Editing a nanobody against a TfoX/Sxy family protein

The starting design is a nanobody (VHH) that sits against a helix and the following loop of its target, a TfoX/Sxy family protein from Actinomycetes. CDR2 supplies much of the nonpolar contact, while CDR3 reaches acidic residues with its arginines.

Target sequence: MVYSEDLADRVRATLGPRTPFDERKMFGGLAFLVGMRMAVAVAGNDLMVRVGTDGLAAALDRGAGPMAMGGRTMSGWVLVDGAQVADPDDLDAWLTTGVEVARAEPPRSPR

Starting nanobody: QVQLQESGGGLVQPGGSLRLSCAASGRTGDMVPASWFRQAPGKEREFVAVASFTYGVTFYADSVQGRFTVSRDDAKNTVYLQMNSLKPEDTAVYYCAIRFRTSSGRSKRYWGQGTQVTVSS

Predicted starting complex, target first:
Amino acid sequence: MVYSEDLADRVRATLGPRTPFDERKMFGGLAFLVGMRMAVAVAGNDLMVRVGTDGLAAALDRGAGPMAMGGRTMSGWVLVDGAQVADPDDLDAWLTTGVEVARAEPPRSPR
Amino acid sequence: QVQLQESGGGLVQPGGSLRLSCAASGRTGDMVPASWFRQAPGKEREFVAVASFTYGVTFYADSVQGRFTVSRDDAKNTVYLQMNSLKPEDTAVYYCAIRFRTSSGRSKRYWGQGTQVTVSS
């Protein structure tokens, strides 16, 4: 599976001026990490956004969909169709959400 | 211009049911998500339910899970909230909020004026 390099380039261009980030290739996608936590990822033509368990309802209300993997819903993540982020302001808003949530989540035990 | 009108509120006894409607009028695009919120006197507005029509899923606040159901009728441009097994703590003004997608691919959220639901013996 491949991911949209065009969307990935747009993510880089939006995040780069604002915050340090790392990239990690994953099966079927490209993850963007702020600190040690994934904030967003590009999968196919779509954007995955970390919203946290408390942010799920608000994200769905904004038009995002549930994120499922291996037949189960991934709590704290949503999928945003690429068309919903065609506008740069909409992309920026979703990236801001993912970054802020990734920074705000409590540290987990080391693994 | 889009306008939302809620209806179906009223006084009901505990254990009763009500069906709220939220009808959209004006120039609308595709209805993306629809949500219900409620506000009791002296409290902040709280989330009740959201339906993501694009992805075919719904999500409910814990306090209403299993009792409330969101649905829509696309032909009437109307969203519904079926409320069963009502409790006094469900007493509030209920608001619908619907996003409509424009031709540019963006969406805009509209609010109704609210409808009162009172659950009392």
């Amino acid at each position: 599976m491949v991911y949209s390099e065009d969307l990935a380039d747009r993510v880089r261009a939006t995040l780069g001026p604002r915050t340090p980030f790392d990239e990690r290739k994953m099966f079927g996608g490209l993850a963007f990490l702020v600190g040690m936590r994934m904030a967003v990822a590009v999968a196919g033509n779509d954007l995955m956004v970390r919203v946290g368990t408390d942010g799920l309802a608000a994200a769905l209300d904004r038009g995002a969909g549930p994120m499922a993997m291996g037949g189960r819903t991934m709590s704290g993540w949503v999928l945003v169709d690429g068309a919903q982020v065609a506008d740069p302001d909409d992309l920026d808003a979703w990236l801001t959400t993912g970054v802020e949530v990734a920074r705000a989540e409590p540290p987990r035990s080391p693994r | 211009q889009v306008q939302l009108q809620e209806s179906g509120g009223g006084l009901v006894q505990p254990g009763g049911s009500l069906r709220l409607s939220c009808a959209a009028s004006g120039r609308t695009g595709d209805m993306v998500p629809a949500s219900w919120f409620r506000q009791a006197p002296g409290k902040e507005r709280e989330f009740v339910a959201v339906a993501s029509f694009t992805y075919g899923v719904t999500f409910y606040a814990d306090s209403v899970q299993g009792r409330f159901t969101v649905s829509r009728d696309d032909a009437k441009n109307t969203v519904y909230l079926q409320m069963n097994s009502l409790k006094p703590e469900d007493t509030a003004v209920y608001y619908c909020a619907i996003r409509f997608r424009t031709s540019s691919g963006r969406s805009k959220r509209y609010w109704g004026q609210g409808t009162q639901v009172t659950v009392s013996s």

Numbering is sequential along each chain, not by an antibody scheme. The binder's F47, V50 and F59 cover target helix residues L56, A57 and L60, and its Y55 and V57 rest on the target loop from A64 to P66. Target D61 is surrounded by binder P33, S35, V50, R99 and R109, while binder R106 forms salt bridges with target D87 and D90.

All structures and effects on binding here are a prediction model's plausible guesses, not measurements. Each trial edits the parent sequence, meaning the best design so far, and residues belong to the binder unless marked as the target's.

What does P33A/T54I/R106Y do to the starting design?

Prediction: It is expected to reduce affinity. Tyrosine cannot keep the salt bridges of R106 to target D87 and D90, and alanine trims a side chain lying against target D61 and G63. No reliable pose emerges, so the cause is uncertain. The parent sequence stays.

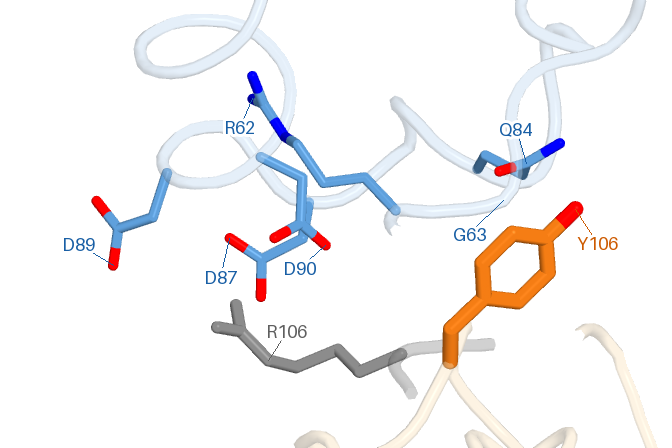
R106Y is overlaid on the parent pose, with the old side chain gray, the new one orange and target residues, including D87 and D90, blue. Each close-up shows one of several predicted models, with close polar atoms joined by dashes; the text follows the consensus of the predictions, so the two can differ.

How does V32M/P33N/R99W/R101E fare?

Prediction: Predicted affinity is much lower, and the binder cannot be placed with confidence. R99 normally hydrogen bonds to the backbone of target D61 and lies along target R62. A bulky, uncharged tryptophan may fit poorly there, though the other edits could contribute.

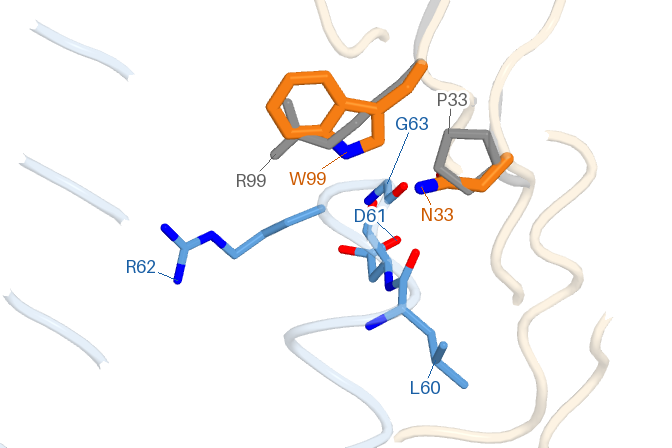
P33N and R99W are overlaid on the parent pose beside target L60 to G63.

What about V32Y/P33T/F53Y/Y55R?

Prediction: This set is predicted to be deleterious. Y55 lies on target A64, G65 and P66, a small-residue loop that plausibly suits a flat ring better than a flexible, charged arginine. Without a dependable pose, that remains an inference.

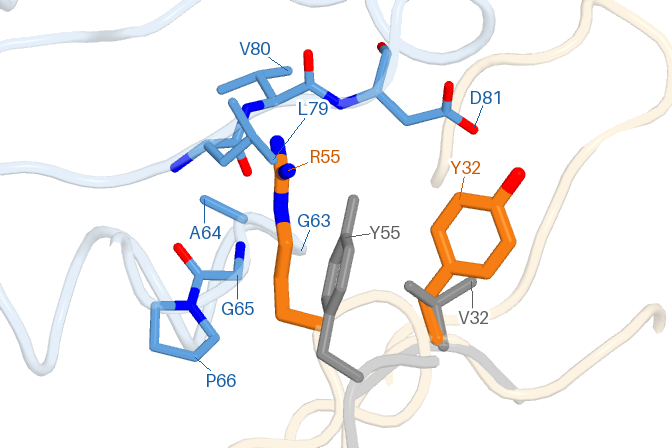
Y55R and V32Y appear on the parent pose near target G63 to P66.

And P33H/V50L/Y55H/R99Q?

Prediction: A large drop in affinity is expected. All four positions touch the target in the parent, three of them at target D61, so the fit around that aspartate may be disturbed. The variant's own placement is unresolved.

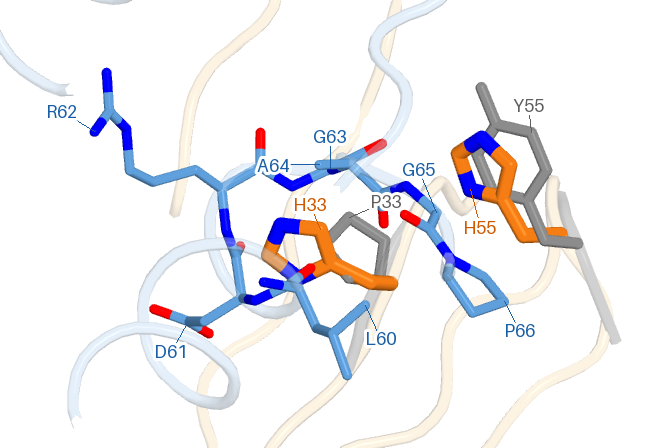
Y55H and P33H are superimposed on the parent pose along target L60 to P66.

What follows from P33A/S52N/T54I?

Prediction: It is expected to enhance affinity, and it becomes the parent sequence. S52 only grazes target A64, whereas the longer N52 hydrogen bonds to the backbone of target L60 and A64 and leans on that leucine. An amide suits exposed backbone because it can both donate and accept hydrogen bonds. I54 picks up contact with target G63, which position 33 gives up, A33 stays against target D61, and R99 gains a salt bridge to that aspartate. P33A and T54I also appear in the unfavorable first trial, which points toward N52, but R106Y clouds that comparison.

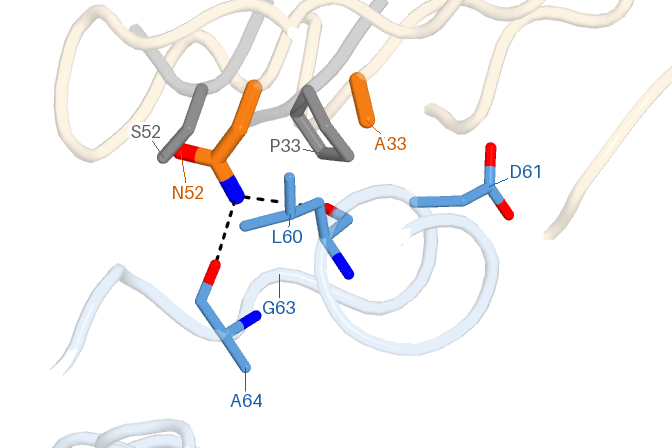
P33A and S52N are shown with target L60, D61, G63 and A64.

How does F59M/R106S compare with this parent?

Prediction: Predicted affinity is higher, and both edits are carried forward. M59 covers the same target residues as F59, namely L56, A57 and L60, and its flexible chain may follow the helix surface more closely. Position 106 trades salt bridges with target D87, D89 and D90 for a hydrogen bond to target D90. These contacts do not readily explain the gain, and neither edit is tested alone.

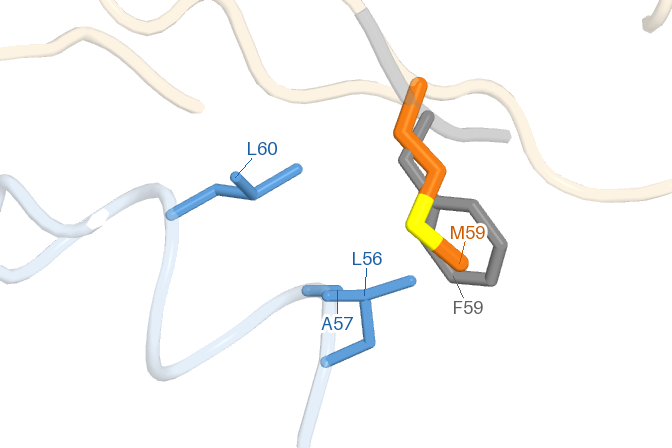
F59M is shown with target L56, A57 and L60.

What is the effect of R99Q/S106I?

Prediction: The pair is predicted to be strongly deleterious, leaving no trustworthy pose. Glutamine lacks the charge that pairs R99 with target D61, and an isoleucine side chain cannot hydrogen bond to target D90. Either loss could matter.

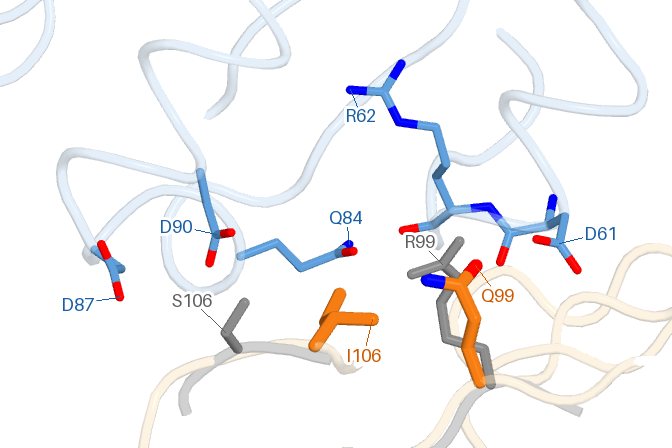
R99Q and S106I are laid onto the parent pose near target D61, R62 and D90.

What happens with A34P/Y55W/G105I/S106G?

Prediction: Affinity is expected to fall sharply. Tryptophan may be too large for the place of Y55 on the target loop, while adding a proline and moving a glycine could reshape CDR1 and CDR3. The modelled complex is too uncertain to tell these apart.

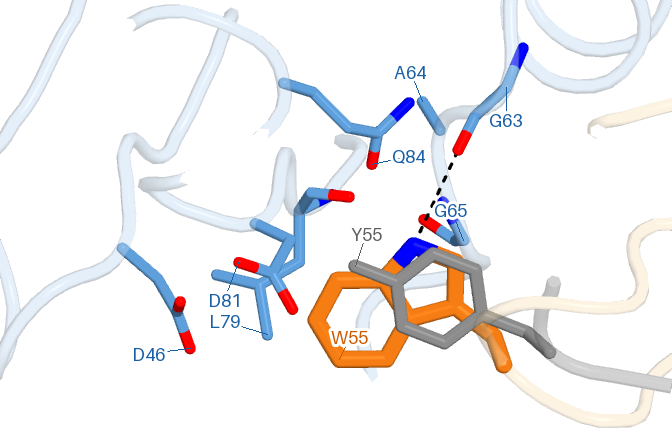
Y55W is shown with target residues including G63, A64, G65 and L79.

Does V32I/S106Y change anything?

Prediction: It is expected to reduce affinity, so the parent stays. Y106 hydrogen bonds to and rests on target D87, replacing the serine's bond to target D90. I32 only brushes target G63, and N52 no longer nestles against target L60. A new contact at the edge may thus come at a cost in the center.

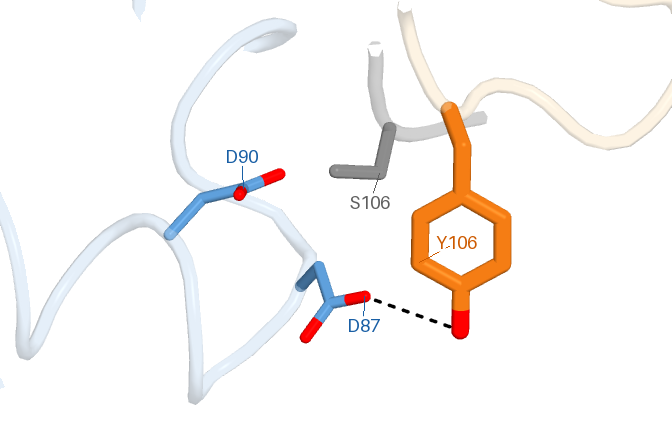
S106Y is shown beside target D87 and D90.

Where does A34H/V50E/Y55Q/S106K lead?

Prediction: Predicted affinity is far lower, with no settled binding mode. V50 sits against target A57, L60 and D61, so glutamate would bring a negative charge next to both nonpolar surface and another acid. That is a plausible penalty, as is losing the Y55 ring.

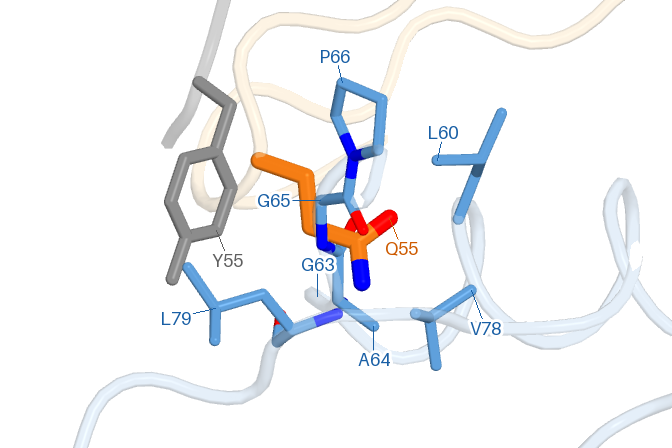
Y55Q is overlaid on the parent pose near target A64, G65 and P66.

How about S106Y/K108E?

Prediction: This pair is predicted to be deleterious. The hydrogen bond from S106 to target D90 disappears, and Y106 finds no lasting partner. Position 108 makes no stable contact as either lysine or glutamate, so the lost bond is the only visible explanation.

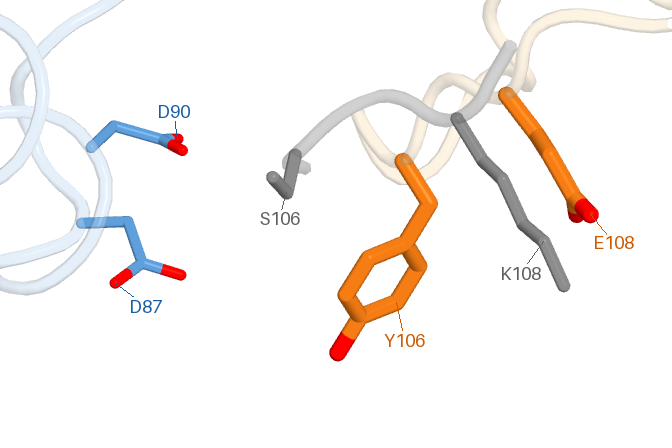
S106Y and K108E are shown with target D87 and D90.

What does V50I/R101K/G105E/S106A do?

Prediction: It is expected to reduce affinity greatly. I50 still touches target L60 and D61 but loses target A57, and none of the three new CDR3 residues holds a contact. Elsewhere, S35 loses its hydrogen bond to target D61, N52 its packing on target L60, and I54 its contact with target G63. R99 and R109 gain packing against target D61, apparently without compensating. The pattern suggests a shift in how the binder is seated.

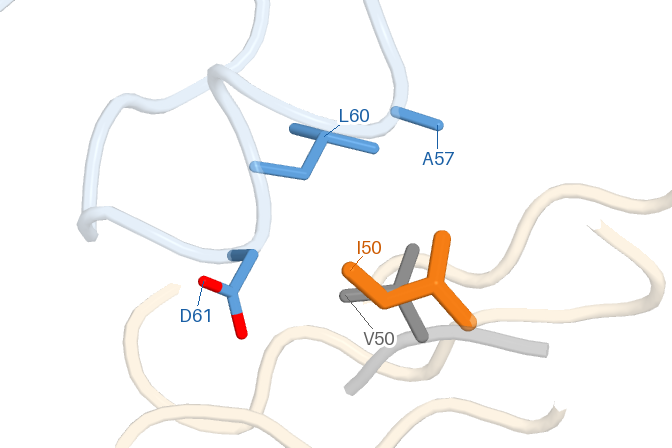
V50I is shown with target A57, L60 and D61.

What comes of V32I/R101P/S106Y/K108E?

Prediction: The combination is predicted to be beneficial, and all four edits enter the parent sequence. Y106 now lies against target Q84 while its backbone hydrogen bonds to target D90. I32 remains at the fringe, and neither P101 nor E108 has a steady contact. Three of these edits appear in unfavorable pairs above, with only R101P new. Proline may restrain CDR3 in a shape that positions the tyrosine well, but no variant separates that from an effect of combining the others.

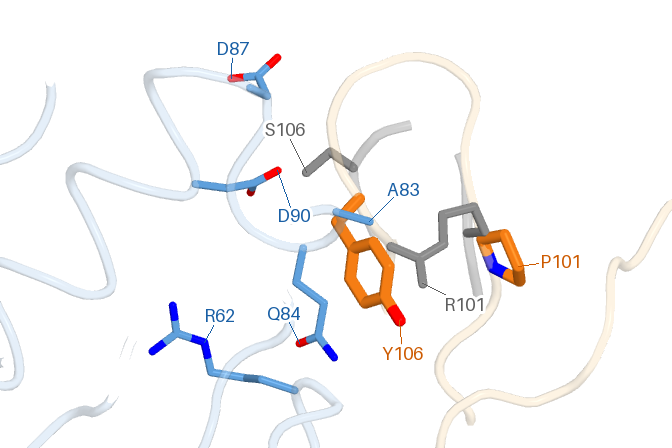
S106Y and R101P are shown with target residues including Q84, D87 and D90.

How does this parent respond to A33Q/V50W/V57F/R109N?

Prediction: Predicted affinity is much lower, and no convincing pose is found. Three small contact residues grow larger, which could crowd the target's helix and its P66. R109N also removes a salt bridge to target D61.

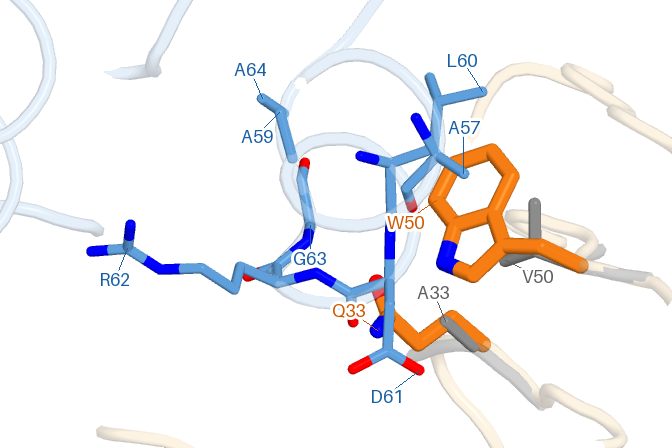
V50W and A33Q are placed on the parent pose near target A57, L60 and D61.

What if the edits are A33H/N52A/V57L?

Prediction: They are predicted to be strongly deleterious. Alanine cannot make the hydrogen bonds of N52 to the backbone of target L60 and A64, and histidine adds bulk beside target D61. Both are reasonable suspects, although the variant's contacts cannot be assigned reliably.

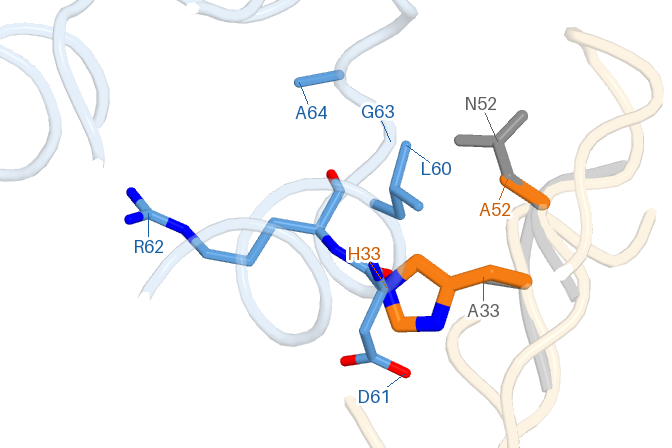
A33H and N52A are overlaid on the parent pose along target L60 to A64.

How does I32Y/Y55R/R99Q/Y106F turn out?

Prediction: A large loss of affinity is expected, with the binder's position left uncertain. Phenylalanine keeps a ring at 106, but the ring on the target loop and a charge facing target D61 both go. Y55R and R99Q each recur from earlier unfavorable sets, making them the likelier causes.

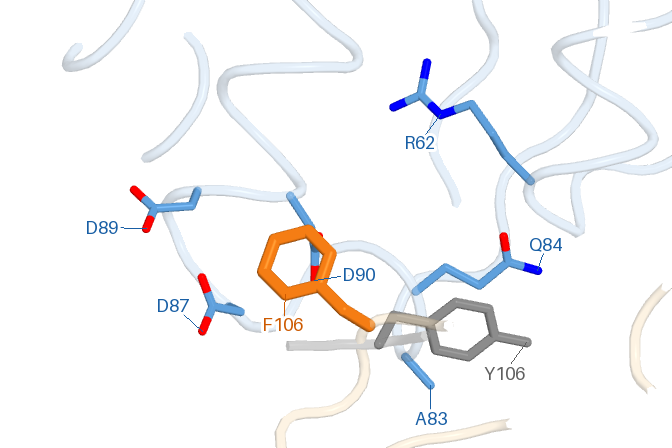
Y106F is superimposed on the parent pose near target Q84, D87 and D90.

And I32T/Y55L/Y106V?

Prediction: Predicted affinity is far lower. Both tyrosines become aliphatic, which suggests that nonpolar character alone may not replace a broad ring against the target's loop or its Q84. There is no firm pose to confirm this.

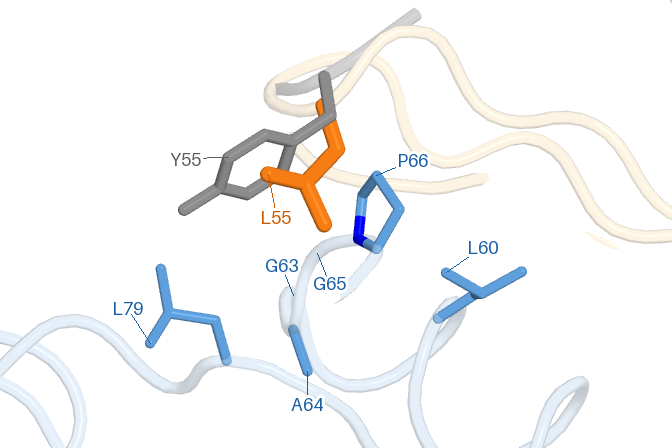
Y55L appears on the parent pose beside target A64, G65 and P66.

What results from N52K/Y55L/R99P/Y106L?

Prediction: This set is expected to reduce affinity severely, and it yields no credible placement. It removes the amide at 52, an arginine paired with target D61 and both contacting tyrosines, so the loss cannot be traced to one edit.

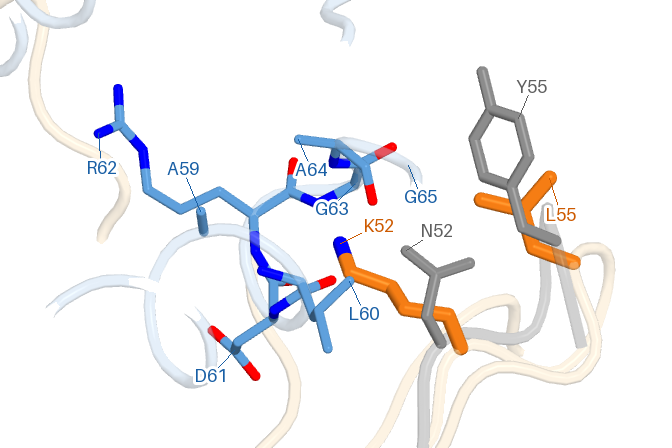
Y55L and N52K are laid onto the parent pose near target L60, A64 and G65.

What does Y55D/Y106S bring?

Prediction: It is predicted to be highly deleterious, again without a reliable pose. Serine at 106 is tolerated in an earlier parent, so suspicion falls on the short, charged aspartate replacing a ring on target A64, G65 and P66. CDR3 has changed since then, however, and Y106S may also contribute.

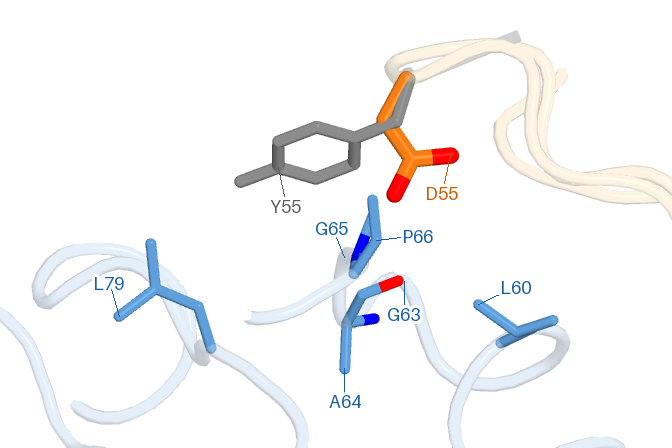
Y55D is overlaid on the parent pose near target G63 to P66.

The best design overall is the parent sequence from the thirteenth trial, carrying V32I/P33A/S52N/T54I/F59M/R101P/R106Y/K108E relative to the start. Its predicted affinity is much higher than the starting design's, and its interface is modelled with confidence.

Final nanobody: QVQLQESGGGLVQPGGSLRLSCAASGRTGDMIAASWFRQAPGKEREFVAVANFIYGVTMYADSVQGRFTVSRDDAKNTVYLQMNSLKPEDTAVYYCAIRFPTSSGYSERYWGQGTQVTVSS

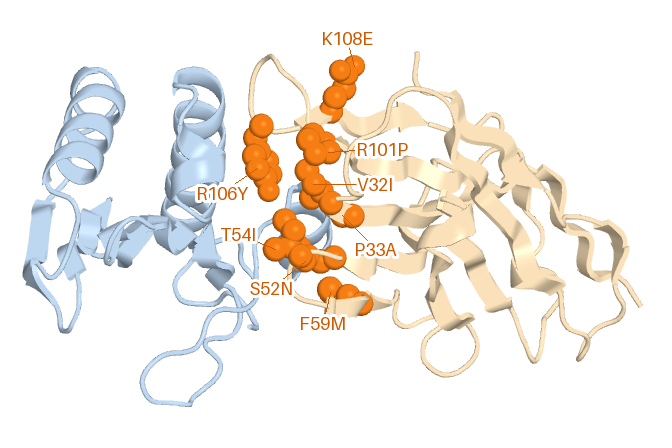
The final complex shows the target in pale blue and the binder in pale orange, with side chains that differ from the start as orange spheres.

The predictions favor a binder that surrounds target D61 with arginines at 99 and 109 and a hydrogen-bonding serine at 35. They favor nonpolar cover for the target helix from F47, a compact V50 and M59, with a small alanine at 33. Along the target loop, they favor an amide at 52 to bond with the backbone, a tyrosine at 55, and modest hydrophobic side chains at 54 and 57. Position 106 depends on context: tyrosine is favored only alongside I32, P101 and E108, where the position keeps a hydrogen bond to target D90.

The predictions disfavor replacing Y55, R99 or N52, enlarging or charging position 50, and putting larger polar residues at 33. Because every trial combines edits, these are patterns across variants, and the share of any single edit remains an inference.